The target is a DUF7793 domain-containing protein from Cytophagales.

Target sequence: MIRKQRETDKVKFRLGADKVLYIECAPNTIMTLQDGKESTKIGHELTEGKPHPLLCDLTNVVKMTQECRQHFAGPEHAEIFNKCALIITSPISRIIGNFFLGANKPLKPTKLFTSREAGLKWLKEK

Starting minibinder sequence: SETDRFYAMREIEMDRVVPLKQRIERLERRGDNEQARRLRRILSAMIDRIEAKMDRFKEARSQ

In silico complex, binder last:
């Protein structure tokens, strides 16, 4: 049962009963810096400023600009989460996830997963 | 750095992937499925090549 969610033209956010913030995109989404900043603001609103585990499904993303990745790896975005599982089930999403870890080096624990189940398991570990 | 140059080149390669994917999807919506399938094979090969480069780069760093 979902109590808190938000949706933009590109991104859907859902705060689950398990306290995980679920993020996924519309098909063929291109994420720009402005989209990244908007996503962080919405995440902050839904979490009421308290860091949450983040499950971010990149499957539908076809591009994330370097500026957007730098934003998500940076200190402003780091305020909304304590761990981030990136779901990379498509070939393009695998490339984007590897860019993020290899080039941008996020400030909080961030790992890549090929299934939501594996990502959720990791997010719930102490 | 070498890492920065590596990822910058992959970014350039991926910039060519996005418009091709968009063109394929437009063809599919119009029902031009044979042309779409031909371009999807090209797209798949481009993506496989990028991933192979990334795998080799990561392997080389881990020894």
């Amino acid at each position: 049962m979902i109590r808190k969610q938000r949706e933009t033209d590109k991104v859907k956010f859902r705060l689950g009963a398990d306290k995980v913030l679920y993020i996924e995109c519309a098909p063929n989404t291109i994420m720009t810096l402005q989209d990244g900043k908007e996503s962080t603001k919405i995440g902050h609103e839904l979490t009421e400023g308290k860091p949450h585990p983040l499950l971010c499904d990149l499957t539908n993303v076809v591009k994330m600009t370097q500026e957007c990745r730098q934003h998500f790896a940076g200190p402003e975005h780091a305020e909304i989460f304590n761990k981030c599982a990136l779901i990379i089930t498509s070939p393009i999403s695998r490339i984007i996830g590897n860019f993020f870890l290899g080039a941008n080096k996020p400030l909080k624990p961030t790992k890549l997963f090929t299934s939501r189940e594996a990502g959720l398991k990791w997010l719930k570990e102490k | 750095s070498e890492t920065d140059r590596f990822y910058a080149m992959r970014e350039i390669e991926m910039d060519r992937v996005v418009p091709l994917k968009q063109r394929i999807e437009r063809l599919e919506r119009r029902g031009d499925n044979e042309q779409a399938r031909r371009l999807r094979r090209i797209l798949s090969a481009m993506i496989d090549r990028i991933e192979a480069k990334m795998d080799r780069f990561k392997e080389a760093r881990s020894q």

Every structure here is computed rather than measured, so read each effect on binding as a prediction.

## E11A, V18A and K58R

Imagine a binder that differs from our template, the starting sequence, only by E11A, V18A and K58R. How does its affinity compare? It is predicted to be lower.

In the template, E11 forms a salt bridge with target R69, V18 rests against target K63, and K58 hydrogen-bonds to target N98. Alanine cannot keep that bridge, but this design has no reliable modelled position, and no single change can be blamed.

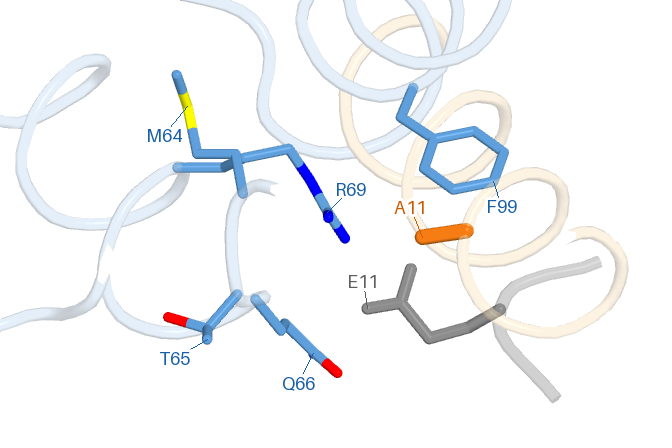
E11A is overlaid on the template's pose near target Q66, R69 and F99, with the old side chain gray, the new one orange and target residues blue. Dashes in these pictures mark polar contacts in a single prediction; a bond that most other predictions lack is treated as absent in the text.

## E11L, E51Q and K58R

Should we expect E11L, E51Q and K58R to enhance affinity or reduce it? We expect them to reduce it.

Binder E11 and E51 pair with target R69 and R94, while binder K58 bonds to target N98. Removing both negative charges may be costly, though the new arrangement is too uncertain to confirm this.

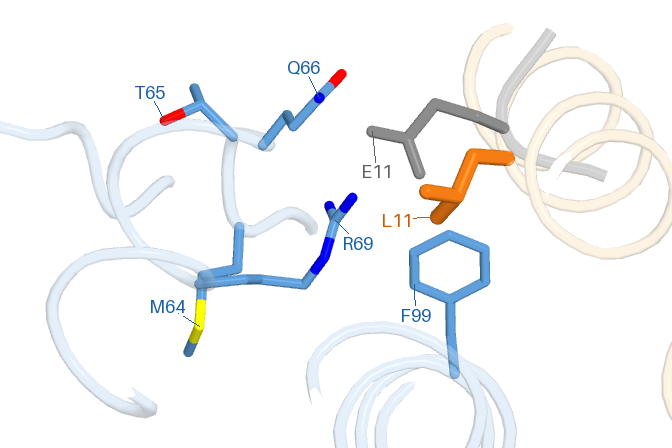
E11L is shown near target Q66, R69 and F99.

## V18A

How does V18A alone alter the interaction? The predicted interaction is diminished.

V18, on the binder's first helix, lies against target K63. Lysine has a hydrocarbon stem that valine can cover, and alanine may be too short to do so. That remains an inference, since the design cannot be placed reliably.

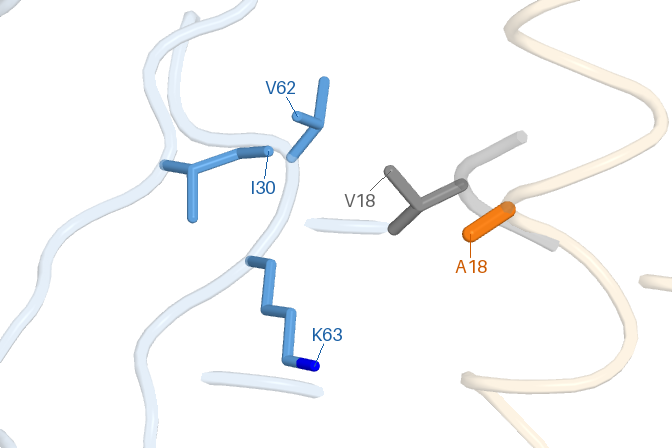
V18A is laid onto the template's pose beside target I30, V62 and K63.

## M14Y, D15S and E25A

Is binding preserved with M14Y, D15S and E25A? No, it is predicted to fall.

Binder M14 nestles among target I92, I95 and F99, while binder D15 pairs with target K63 and binder E25 hydrogen-bonds to target N28. A rigid tyrosine may fit less well than flexible methionine, or the polar partners may be missed. The new contacts are unresolved.

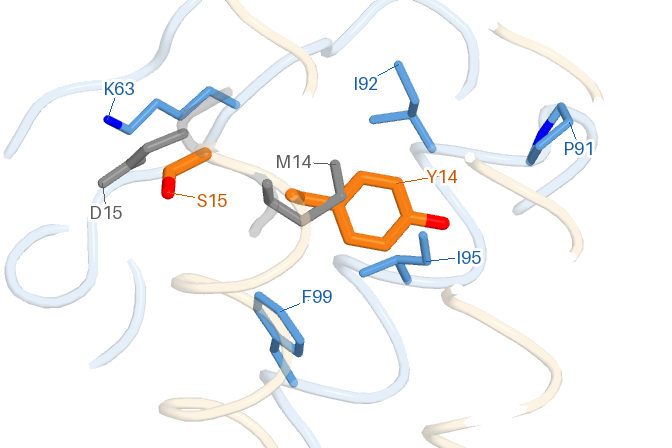
M14Y and D15S are overlaid on the template's pose near target K63, I92, I95 and F99.

## E51L

Would E51L make the binder better? Probably not; predicted binding looks about the same, and the template stays.

On the binder's second helix, E51 makes a salt bridge with target R94 and touches target I95. Leucine gives up the bridge but lies against both residues, suggesting that nonpolar contact can stand in for the charge pair here.

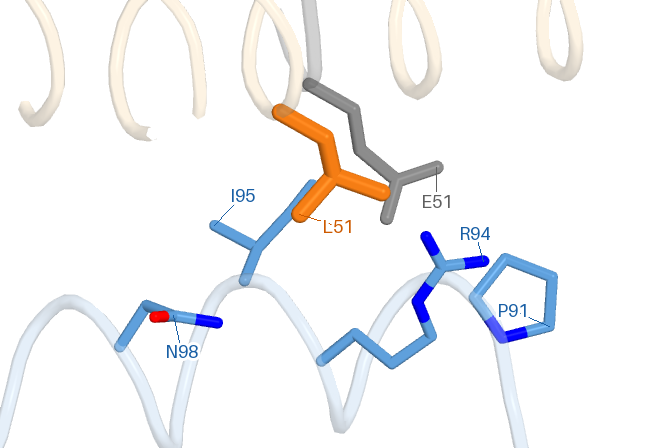
E51L appears beside target R94 and I95.

## D15Y, V18W and E25Y

True or false: would D15Y, V18W and E25Y cost some binding? True, a loss is predicted.

Binder D15 and V18 both meet target K63, and binder E25 bonds to target N28. Three aromatic rings may crowd this face of the helix while removing a salt bridge, but there is no dependable structure to tell us.

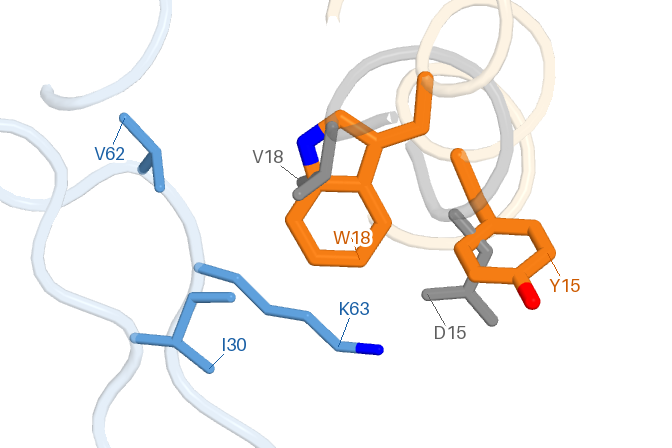
V18W and D15Y are laid onto the template's pose near target I30, V62 and K63.

## R10D, E11I and D15G

Picture the template with only R10D, E11I and D15G changed. Where does its affinity stand? The computed affinity is lower.

Binder R10 leans on target F99, and binder E11 and D15 pair with target R69 and K63. Neither isoleucine nor glycine can form those salt bridges, and glycine tends to loosen helices. Either effect could contribute; how this design sits is unclear.

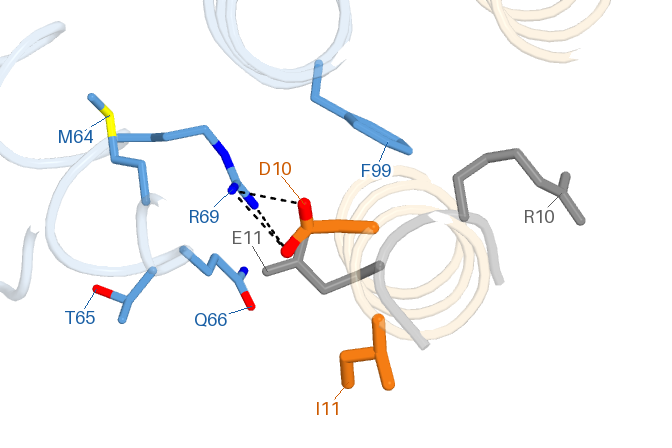
E11I and R10D are shown with target R69 and F99.

## E11G, I47L and K58R

Are E11G, I47L and K58R likely to raise affinity or lower it? They are expected to lower it.

Binder I47 touches target P91 and I92, binder K58 bonds to target N98, and binder E11 pairs with target R69. No trustworthy placement emerges afterward. Every design replacing E11 has fared worse, which hints that its bridge matters, although other changes always accompany it.

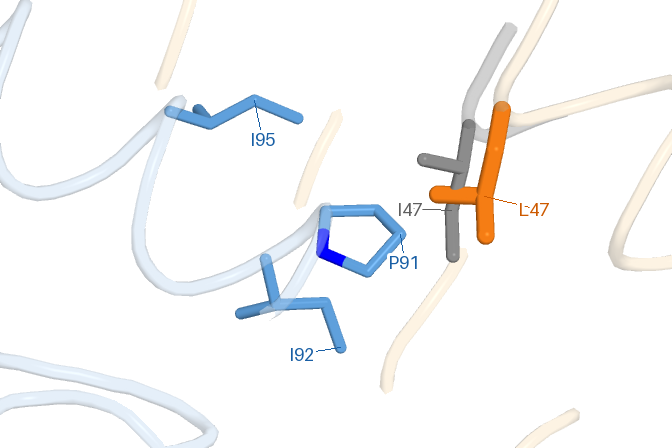
I47L is overlaid on the template's pose beside target P91, I92 and I95.

## Y7S, E25K and E51Q

What do Y7S, E25K and E51Q do to the interaction? They weaken it, according to the prediction.

The ring of binder Y7 covers target F99, G102 and A103, a surface serine is probably too small to span. The other changes reverse a charge beside target N28 and remove the acid facing target R94. With the new contacts uncertain, we cannot separate these effects.

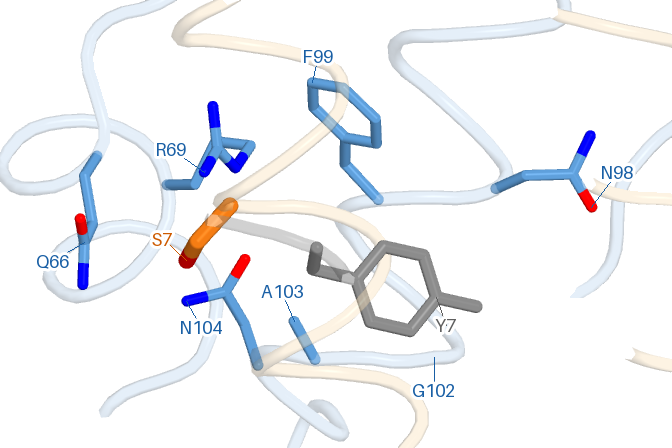
Y7S is laid onto the template's pose near target F99, G102 and A103.

## Q22L

Does binding survive Q22L? Yes, and it is predicted to improve greatly.

Q22, on the binder's first helix, makes no consistent contact with the target, whereas leucine settles against target N28. Leucine favors helices and can bury surface even against a polar residue, so it may help in both ways, though this contact alone hardly explains so large a gain. This design becomes the template.

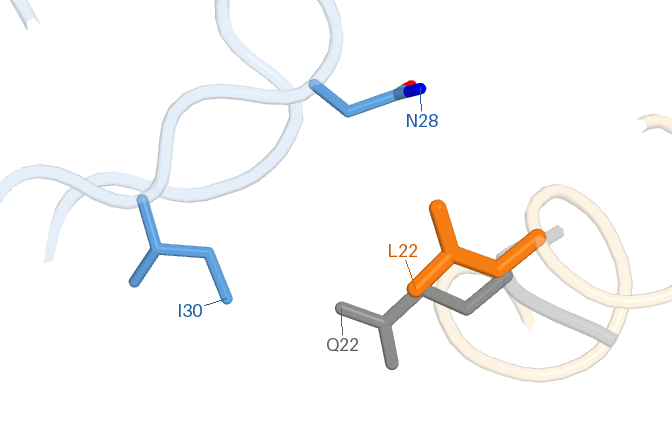
Q22L appears beside target N28 and I30.

## Y7W, S44L and I47V

Would Y7W, S44L and I47V improve the binder? Probably, yes; computed binding is stronger.

Binder W7 covers target F99, G102 and A103, as tyrosine does, but with a broader ring. On the second helix, L44 reaches target P91 where serine has no lasting contact, and V47 keeps target P91 while adding target I95.

Elsewhere, binder D48 gains a salt bridge with target R94, binder V18 regains target K63, and binder M14 trades target I92 for I96. Fuller coverage of nonpolar surface plausibly helps, though no change earns the credit alone. All three enter the template.

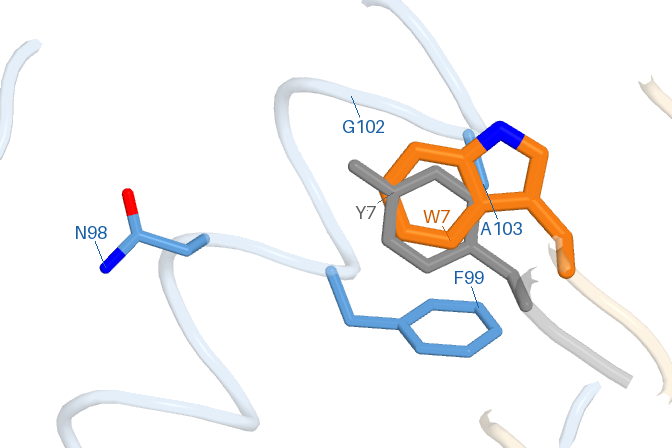
Y7W is shown against target F99, G102 and A103.

## E25V

Is it true or false that E25V sacrifices some binding? False; predicted binding is about level.

In this template, E25 rests against target N28. Valine only grazes that residue, and binder L22 loses touch with it too. These contacts therefore seem dispensable in this setting. The template keeps E25.

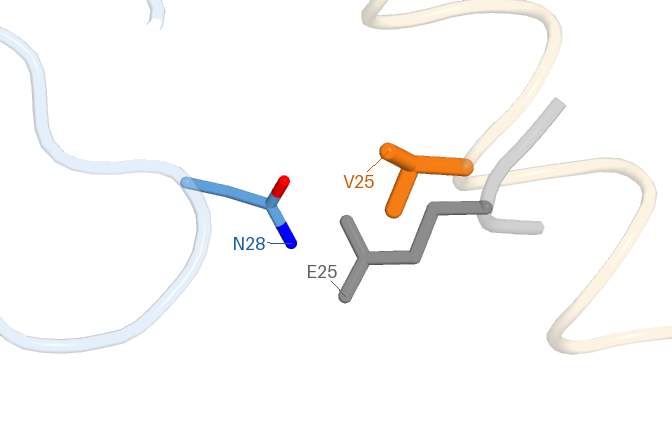
E25V appears next to target N28.

## R10L, V47Y and I50Y

Suppose we alter only R10L, V47Y and I50Y. How does affinity compare with the template's? It is predicted to be far lower.

Binder V47 and I50 both meet target I95, with V47 also touching target P91, and binder R10 lies along target F99. Two tyrosines may be too bulky for that snug patch. The design finds no convincing position, however, and R10L may share the blame.

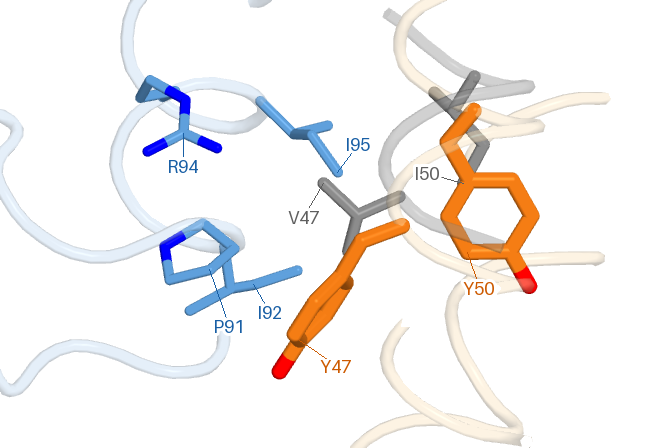
V47Y and I50Y are shown near target P91, I92, R94 and I95.

## W7Y, K21M and E25Q

Do we expect W7Y, K21M and E25Q to strengthen affinity or weaken it? We expect them to weaken it sharply.

Binder W7 covers target F99, G102 and A103; binder K21 hydrogen-bonds to target N28 and touches target I92; binder E25 also meets N28. The ring shrinks, and methionine cannot supply lysine's hydrogen bond. Either might matter, but the resulting contacts cannot be read with confidence.

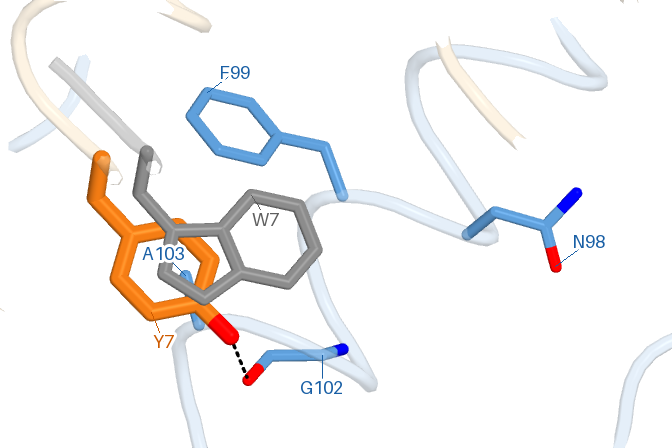
W7Y appears beside target F99, G102 and A103.

## V18W, K21Y and V47L

How do V18W, K21Y and V47L affect the interaction? The modelled interaction is greatly diminished.

Binder V18 sits against target V62 and K63, binder K21 against target N28 and I92, and binder V47 against target P91 and I95. Each replacement is bulkier, so crowding is plausible, although the new geometry is unsettled. V18W and leucine at binder position 47 also appear in earlier losing designs, never alone.

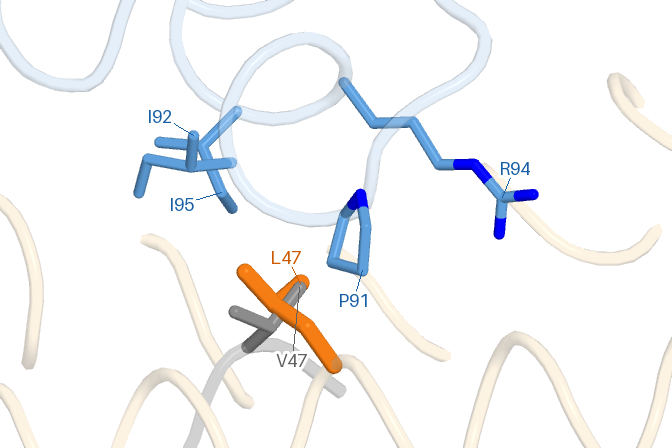
V47L is shown with target P91, I92 and I95.

## M14I, E25V and K58R

Is binding maintained with M14I, E25V and K58R? In the prediction, it is maintained and improved.

Binder I14 keeps methionine's contacts with target I95 and F99 but not I96. Binder V25 takes over the contact with target N28, and binder R58 retains the hydrogen bond to target N98. Binder M54 gains target I95, while binder D15, V18 and L22 lose their links to target K63, V62 and N28, respectively.

A better fit around target I95 may outweigh those losses, but the contacts do not settle it. E25V is roughly neutral alone, which points toward the other changes or their combination. All three are carried forward.

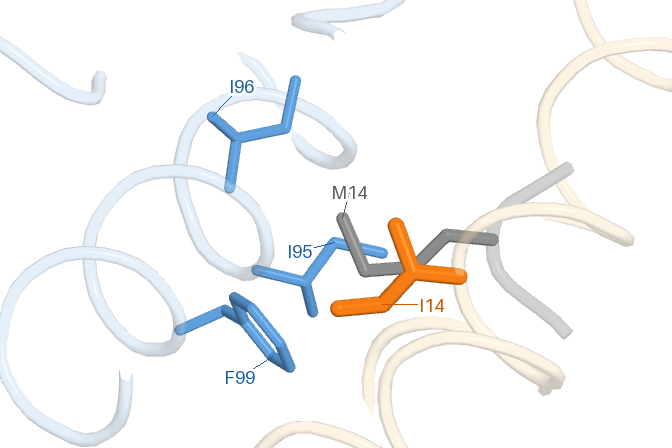
M14I appears among target I95, I96 and F99.

## W7T

Would W7T give us a better binder? Probably not; predicted binding looks far worse, and the template stands.

Binder W7 spreads over target F99, G102 and A103, while the threonine design has no reliable placement. Glycine and alanine offer a shallow surface suited to a broad ring, which threonine presumably cannot cover. Here the loss traces to a single change.

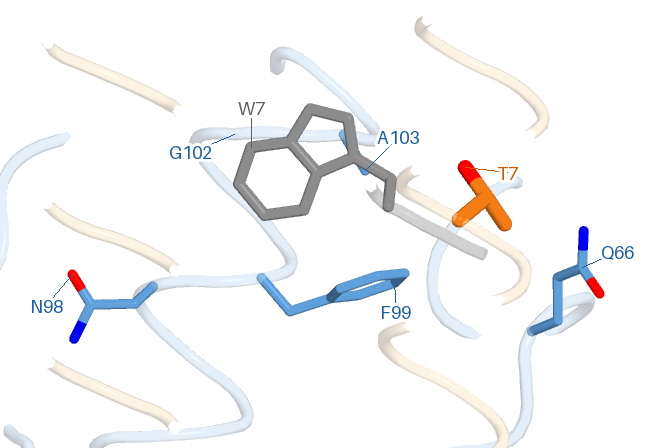
W7T is shown near target F99, G102 and A103.

## What the predictions favor

The best design carries Y7W, M14I, Q22L, E25V, S44L, I47V and K58R, and is predicted to bind far better than the start.

Final sequence: SETDRFWAMREIEIDRVVPLKLRIVRLERRGDNEQARRLRRILLAMVDRIEAKMDRFREARSQ

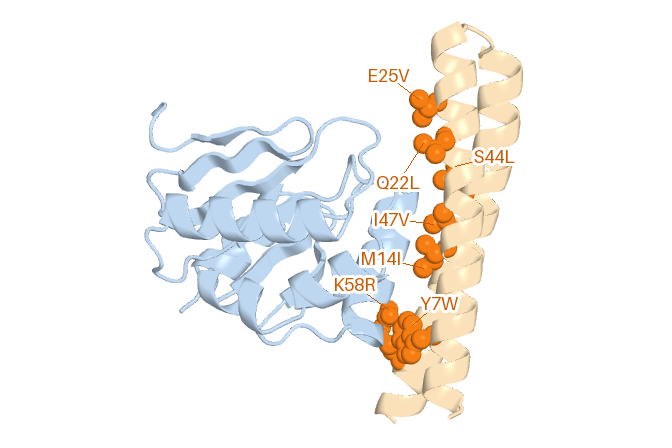
The final complex shows the target in pale blue and the binder in pale orange, with side chains that differ from the start as orange spheres.

The predictions favor nonpolar coverage of target P91, I92, I95 and F99, supplied by binder I14, V17, L44, V47, I50 and M54. They favor a large aromatic at binder position 7 and valine over alanine at 18. Leucine at 22 brings the clearest gain from a single change, although its contact with target N28 does not persist.

Around that core, the favored binder keeps acids facing the target's arginines, E11 at R69 and D48 and E51 at R94, plus a hydrogen-bond donor at 58 for target N98. Binder positions 25 and 51 tolerate valine and leucine, respectively.

The predictions argue most directly against shrinking binder positions 7 or 18. More tentatively, because those changes come in groups, they discourage replacing binder E11 or K21, and putting aromatic rings at binder positions 14, 18, 47 or 50.